How do you get a grip on a site that is mostly hydrocarbon but has charges and backbone groups along its edges? That was the problem posed by this DNA-binding protein, where a helix rich in aliphatic side chains lay alongside an aromatic-bearing strand and loop. The binder was a helical miniprotein of 86 residues. All structures and outcomes here came from a prediction model, not from measurement, and real binding may differ.

Target sequence: MPVNRKELARRSAHIGNYDIGGVEELLKIVENVIVNALENGENVKFGKVCKWDIEEVSEKRAYDGLNKKYFTRPAKRIPKYKPLKRITDIELPVQKEEE

Starting binder: SNHNRNFARLQMQIGKLALDVMNEDMSVEQAKRRLRRIMREYMRKVREGKLSDDQVRRLKRLLRLMMRMIEEEEEEEREEEGGGGQ

The two are predicted to dock like this:
Amino acid sequence: MPVNRKELARRSAHIGNYDIGGVEELLKIVENVIVNALENGENVKFGKVCKWDIEEVSEKRAYDGLNKKYFTRPAKRIPKYKPLKRITDIELPVQKEEE
Amino acid sequence: SNHNRNFARLQMQIGKLALDVMNEDMSVEQAKRRLRRIMREYMRKVREGKLSDDQVRRLKRLLRLMMRMIEEEEEEEREEEGGGGQ
């Protein structure tokens, strides 16, 4: 089971001697701040862990097999997730299998 | 509702402060100034009855947490500076 927001909050609160419920609520708010910023076309960086850059995807001609005709898919802007050095530097040994 | 708009605005201000503190994008002094500004707005909204009881309680807890985080950062700065000065 992956470490979820509740477990992250528990660990963070333990390290900093904070109220667990407060940390969990703050984490939820920061998640929403990140999404809101990206929705407004802003790039977001989260420490040296990761970032999102807003990038343009060019328009393309595409085929609609159902209507048997081409159409133009418009250009759009999307957030692109990128890990940063603190993540990309992680190397774990291969675990030995049992039996 | 008007309560929910006020609540969301204060939450956003707290979340942006938290992100900037986590990113080390501002000094402890700057973080303290922003926290004080947010706290003044919070207290004003409480006095004017523009937040529900639940929203008041939740924001108070978040503001206390932010205060503790900034205080911890301040203590770490003093320890790093003082540790070399003996």

At the start, the binder's first helix lay against target Leu26, Ile29, Val33 and Phe46. Its third helix covered target Tyr18 and the stretch from Gly21 to Ile29, with two arginines paired to target Glu25. Each mutant was made from the running best and compared with it. Replacements always refer to the binder.

The first mutant, Ile14Thr with Leu65Phe, ranked far worse and had no reliably modelled pose. In the first helix, Ile14 had only grazed target Leu26, whereas Leu65 in the third had nestled among target Tyr18, Gly22, Val23 and Leu26. A rigid ring may have fitted that space badly, though the threonine could also have contributed.

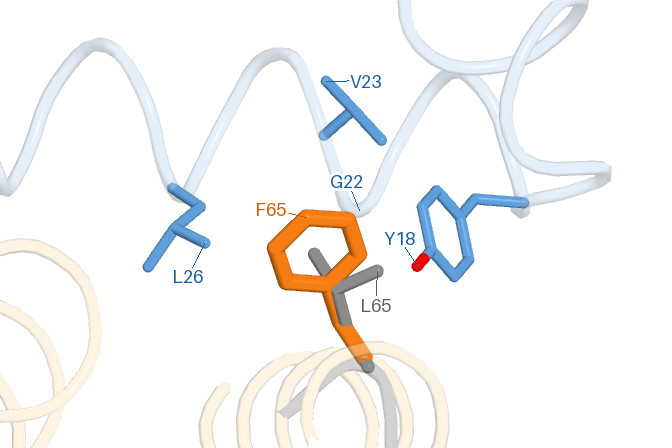
Leu65Phe laid onto the earlier pose near target Tyr18, Gly22, Val23 and Leu26, with the old side chain gray, the new one orange and the target's residues blue. Only one of the repeated predictions is pictured each time, with dashes for its possible hydrogen bonds; the text counts only contacts that most of the models share.

Met22Asp with Leu62Asn gave a much poorer predicted binder, which the model could not place with confidence. Met22 had rested on target Phe46, and Leu62 on target Glu25, Leu26 and Ile29. Both new side chains were shorter and polar, so they probably covered less hydrophobic surface and cost more to remove from water.

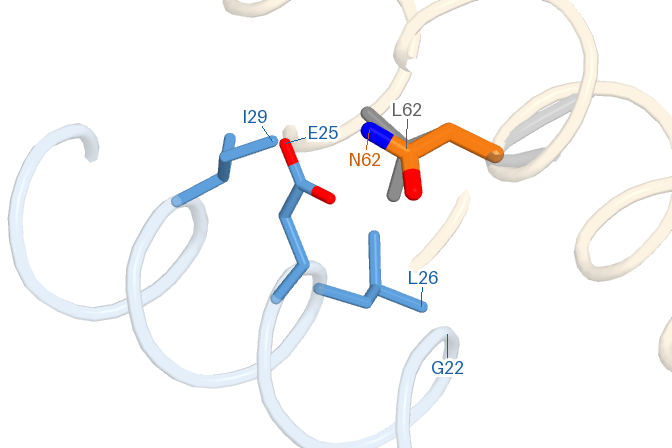
Leu62Asn superimposed on the earlier pose, with target Gly22, Glu25, Leu26 and Ile29.

Pairing Leu19His with Leu65Phe also ranked far worse, leaving the pose uncertain. Binder Leu19 had leaned on target Phe46, where a polar imidazole was plausibly a poor substitute. Phe65 had now appeared in two such mutants, which was suspicious, but it had company both times.

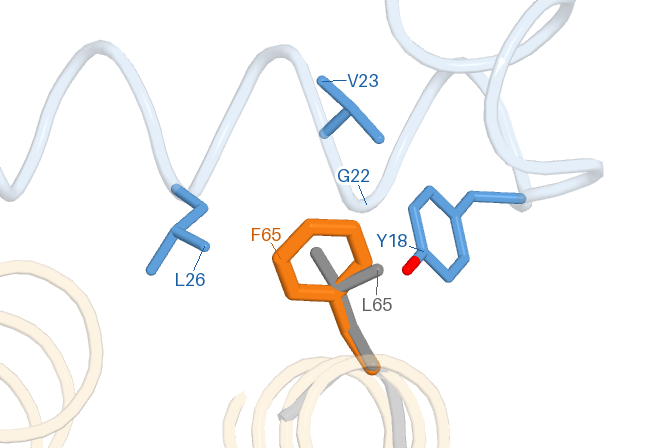
Leu65Phe overlaid on the earlier pose among target Tyr18, Gly22, Val23 and Leu26.

With Gly15Glu and Arg61His, the ranking fell sharply and no dependable complex emerged. Binder Gly15 had lightly touched target Ile29, Val30 and Val33, so a glutamate would presumably have pushed charge toward hydrocarbon. Arg61 had lain over target Gly21 and Gly22 and formed a salt bridge with Glu25, a job for which histidine is short and usually uncharged.

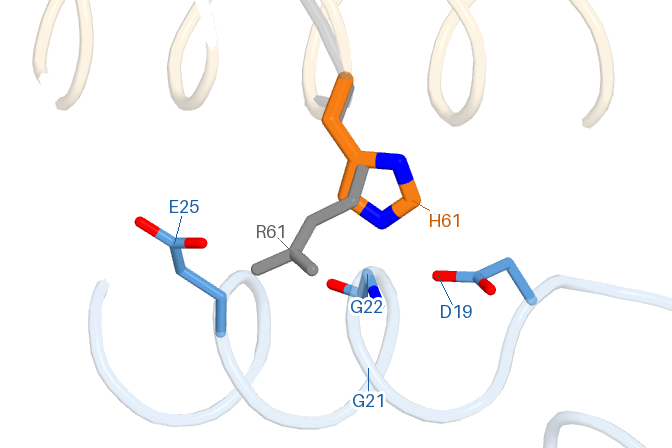
Arg61His placed on the earlier pose, beside target Asp19, Gly21, Gly22 and Glu25.

Gln11Ala with Met22Ile produced a better predicted binder. Both first-helix positions kept their partners, with Ala11 against target Ile29 and Ile22 against target Phe46, and binder Arg68 gained a hydrogen bond to the backbone of target Gly16. Alanine favors a helix and isoleucine has less flexibility to lose than methionine, so either might have helped. This became the running best, and both replacements were carried forward.

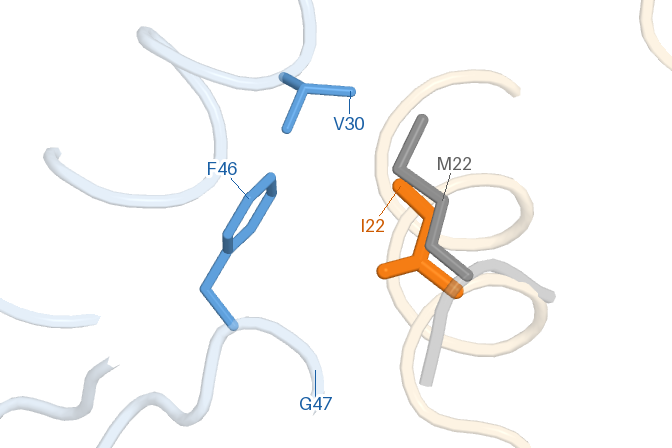
Met22Ile with target Val30, Phe46 and Gly47.

The triple mutant Gly15Leu, Leu19Asp and Ile22Pro ranked far worse, without a trustworthy pose. It added bulk where glycine had sat close to the target helix, and changed both residues that had rested on target Phe46. Aspartate is costly to bury and proline interrupts helical hydrogen bonding, so there were several likely causes.

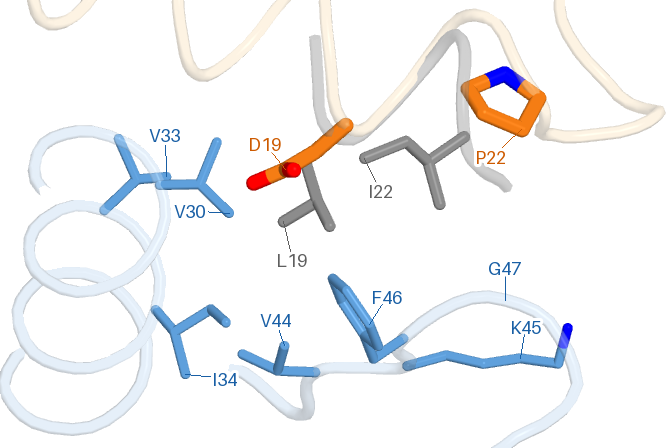
Leu19Asp and Ile22Pro laid onto the earlier pose, near target Val30, Val33, Ile34 and Phe46.

Ile14Leu, Leu19Ile and Arg58Asn together made a far poorer predicted binder, and its placement was unresolved. The first two replacements kept hydrophobic character but moved the branch point, near target Leu26 and Phe46 respectively. The third removed an arginine that had lain against target Glu25 and paired with its charge. That was the largest chemical change, although its effect was not isolated.

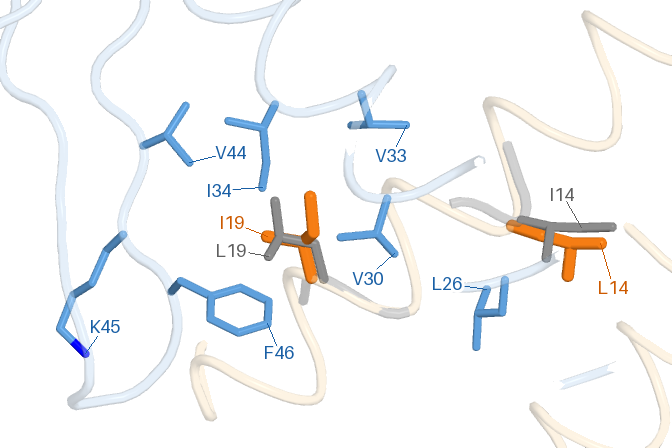
Leu19Ile and Ile14Leu with target Leu26, Val30, Val33 and Phe46.

A large drop in rank followed Leu19Trp, Arg58Leu and Arg68Thr, again with no convincing pose. Tryptophan may have been too big for leucine's place beside target Phe46, and Leu58 could not form a salt bridge with target Glu25. Arg68 had lain on target Tyr18 and hydrogen bonded to the backbone of Gly16 and Asn17, which threonine was probably too short to reach.

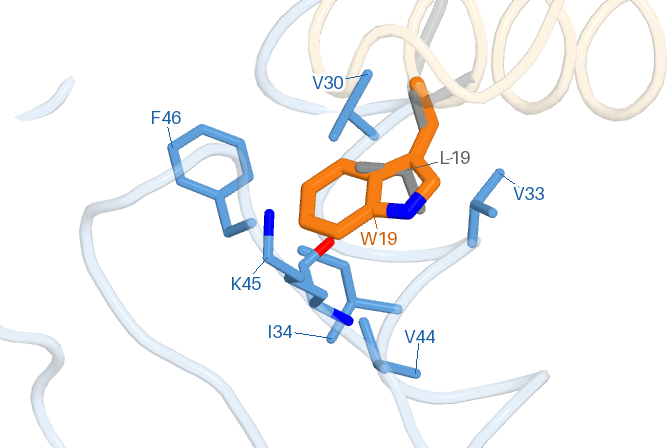
Leu19Trp superimposed on the earlier pose, facing target Val30, Val33, Ile34 and Phe46.

Met12Gln with Arg68Lys ranked better. Met12, in the first helix, had sat against target Val33 and Asn36, which glutamine only brushed. Lys68, in the third, stayed on target Tyr18 and kept the backbone hydrogen bond to Asn17, but not the one to Gly16. The contacts thinned, so they did not explain the gain. Both replacements joined the running best.

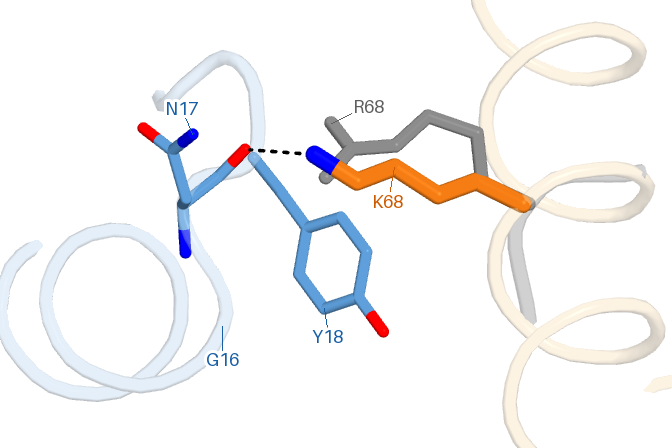
Arg68Lys beside target Gly16, Asn17 and Tyr18.

Gln12Leu, Ile14Thr and Lys68Leu yielded a much poorer predicted binder. Leu12 only skimmed target Val33, and Thr14 grazed target Leu26 as isoleucine had. Leu68 still lay on target Tyr18 but had no side-chain donor for the Asn17 backbone, and binder Met66 lost its contact with target Leu26. Those two losses may have mattered, though no single replacement could be blamed.

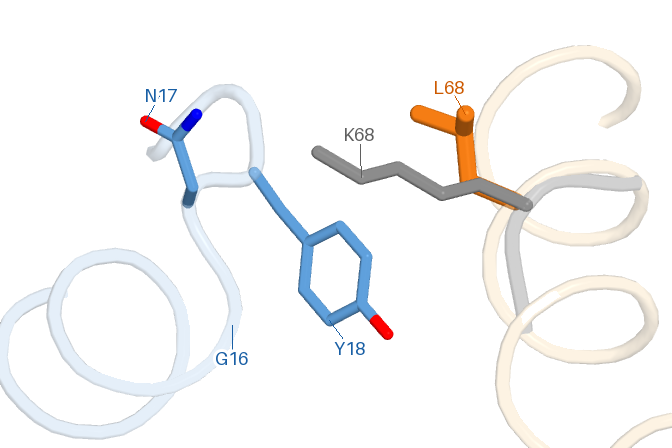
Lys68Leu with target Gly16, Asn17 and Tyr18.

Glu71Asp with Glu77Asp left the ranking essentially unchanged. Neither third-helix position made a lasting contact with the target before or after, and both kept their negative charge, so there was little reason to expect a difference. The running best stayed as it was.

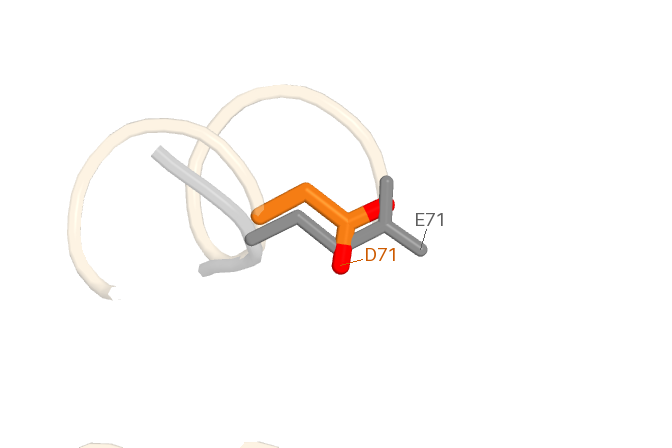
Glu71Asp, with no target residue near enough to be drawn.

Next, Gln12Met with Ile22Leu ranked far worse. Methionine restored the closer contact with target Val33 and Asn36, and Leu22 still met target Phe46. Over on the third helix, however, binder Arg61 lost contact with target Gly21, and binder Met66 with target Leu26. Met12 had been compatible with earlier running bests, so one possibility was that leucine's different shape subtly shifted the binder, but it was not tested alone.

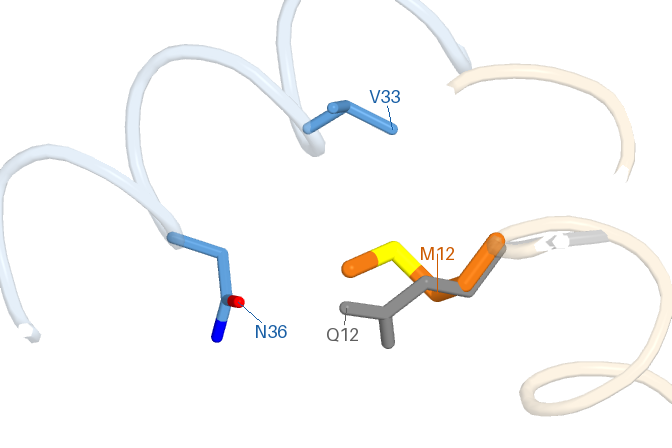
Gln12Met next to target Val33 and Asn36.

Lys16Tyr, Ala18Leu and Leu19Ile, all in the first helix, gave a poorer predicted binder. Tyr16 pressed on target Val33, which lysine had by then only grazed, and Leu18 added target Val30 to alanine's contact with Leu26. Ile19 met target Val30 and Val33 instead of Phe46. Extra contact with the target helix thus brought no net benefit, perhaps because of crowding or because position 19 had left the aromatic ring.

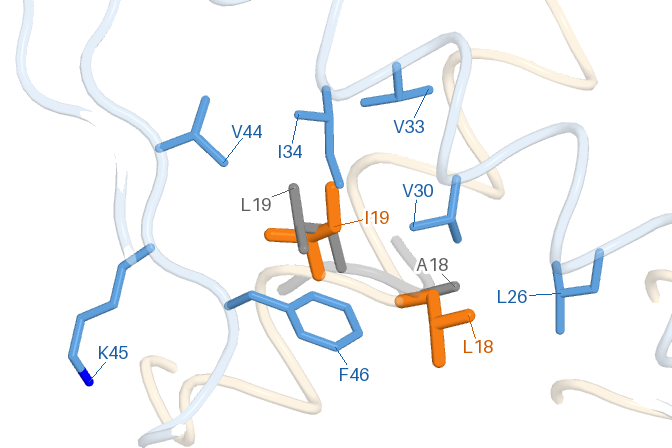
Leu19Ile and Ala18Leu among target Leu26, Val30, Val33 and Phe46.

The combination of Gly15Leu, Leu19Glu and Asn23Ser ranked far worse, and the model settled on no clear pose. Binder Asn23 had hydrogen bonded to the backbone of target Lys45 and Gly47, an arrangement that serine's short hydroxyl side chain was unlikely to reproduce. Added bulk at position 15 and a carboxylate beside target Phe46 were equally plausible problems.

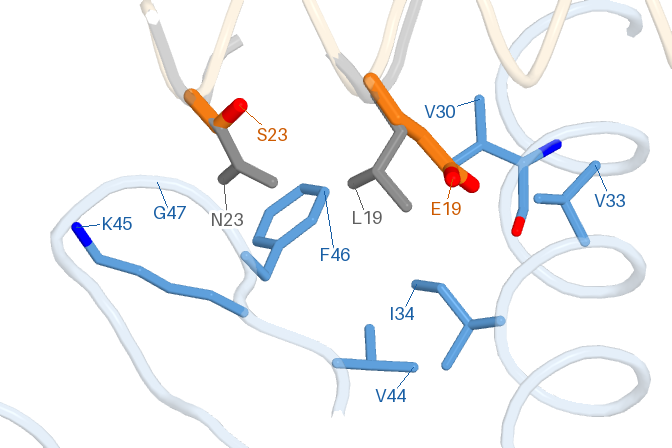
Asn23Ser and Leu19Glu overlaid on the earlier pose, near target Val44, Lys45, Phe46 and Gly47.

Ile22Glu with Leu65Thr was a far poorer predicted binder, with no reliable placement. Ile22 had covered target Phe46, while Leu65 had touched target Tyr18, Val23 and Leu26. Introducing a charge at one and a small polar group at the other probably weakened the hydrophobic contribution of both helices at once.

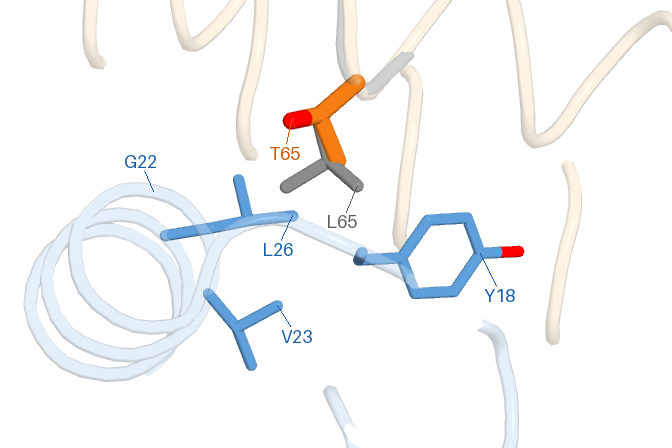
Leu65Thr laid onto the earlier pose, with target Tyr18, Gly22, Val23 and Leu26.

Val46Ala, Glu71Asp and Glu72Ala together ranked better. Binder position 46, in the second helix, and position 71, in the third, had no persistent target contact in either form. Glu72 had hydrogen bonded to target Tyr18, which Ala72 merely brushed, so the contacts offered no explanation. Asp71 had already appeared in a neutral mutant, hinting that the alanines helped, perhaps by favoring the helices. All three were kept in the new running best.

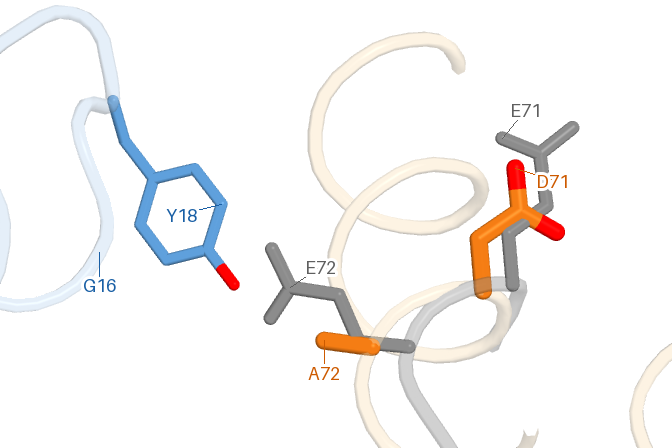
Glu72Ala and Glu71Asp with target Gly16 and Tyr18.

Ile22Phe with Leu62Lys ranked far worse and could not be positioned confidently. Phenylalanine offered a possible aromatic partner for target Phe46, but needed more room than isoleucine. Lysine might have paired with target Glu25, yet Leu62 had also covered target Leu26 and Ile29, where a charge would probably be unwelcome.

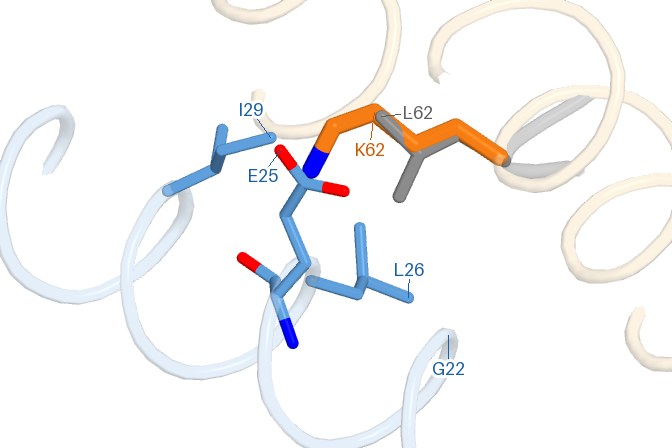
Leu62Lys superimposed on the earlier pose, near target Gly22, Glu25, Leu26 and Ile29.

The best design overall therefore carried Gln11Ala, Met12Gln, Met22Ile, Val46Ala, Arg68Lys, Glu71Asp and Glu72Ala. It was a far better predicted binder than the start, with a confidently modelled interface.

Final binder: SNHNRNFARLAQQIGKLALDVINEDMSVEQAKRRLRRIMREYMRKAREGKLSDDQVRRLKRLLRLMMKMIDAEEEEEREEEGGGGQ

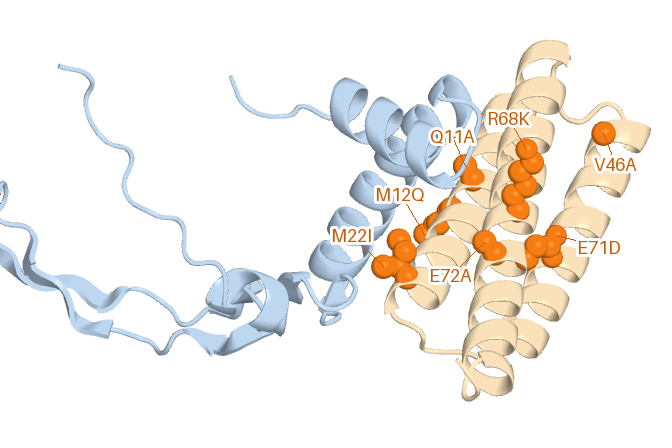
The whole final complex, with the target pale blue, the binder pale orange and side chains that differ from the start shown as orange spheres.

Since every mutant combined replacements, the preferences at individual positions remained inferences. The predictions favored a hydrophobic center of moderately sized side chains. On the first helix, that meant binder Leu19 and Ile22 against target Phe46, with small Ala11 and Ala18 against target Ile29 and Leu26, and Gly15 left alone. On the third, binder Leu62, Leu65, Met66 and Met69 covered the surface formed by target Tyr18, Val23, Leu26 and Ile29.

Around that center, the predictions favored polar groups with enough reach. Binder Asn23 met the backbone of target Lys45 and Gly47, binder Arg58 and Arg61 paired with target Glu25, and Arg61 also reached target Asp19. A long basic residue, lysine in the best design, suited position 68 beside target Tyr18.

The changes to avoid, as far as the predictions went, were polar or charged residues at binder positions 19, 22, 62 and 65, aromatic rings at 19, 22 or 65, larger side chains at 15, and loss of the arginines facing target Glu25. Even exchanges between leucine and isoleucine near target Phe46 called for caution, and more contact with target Val33 was no guarantee of a better predicted binder.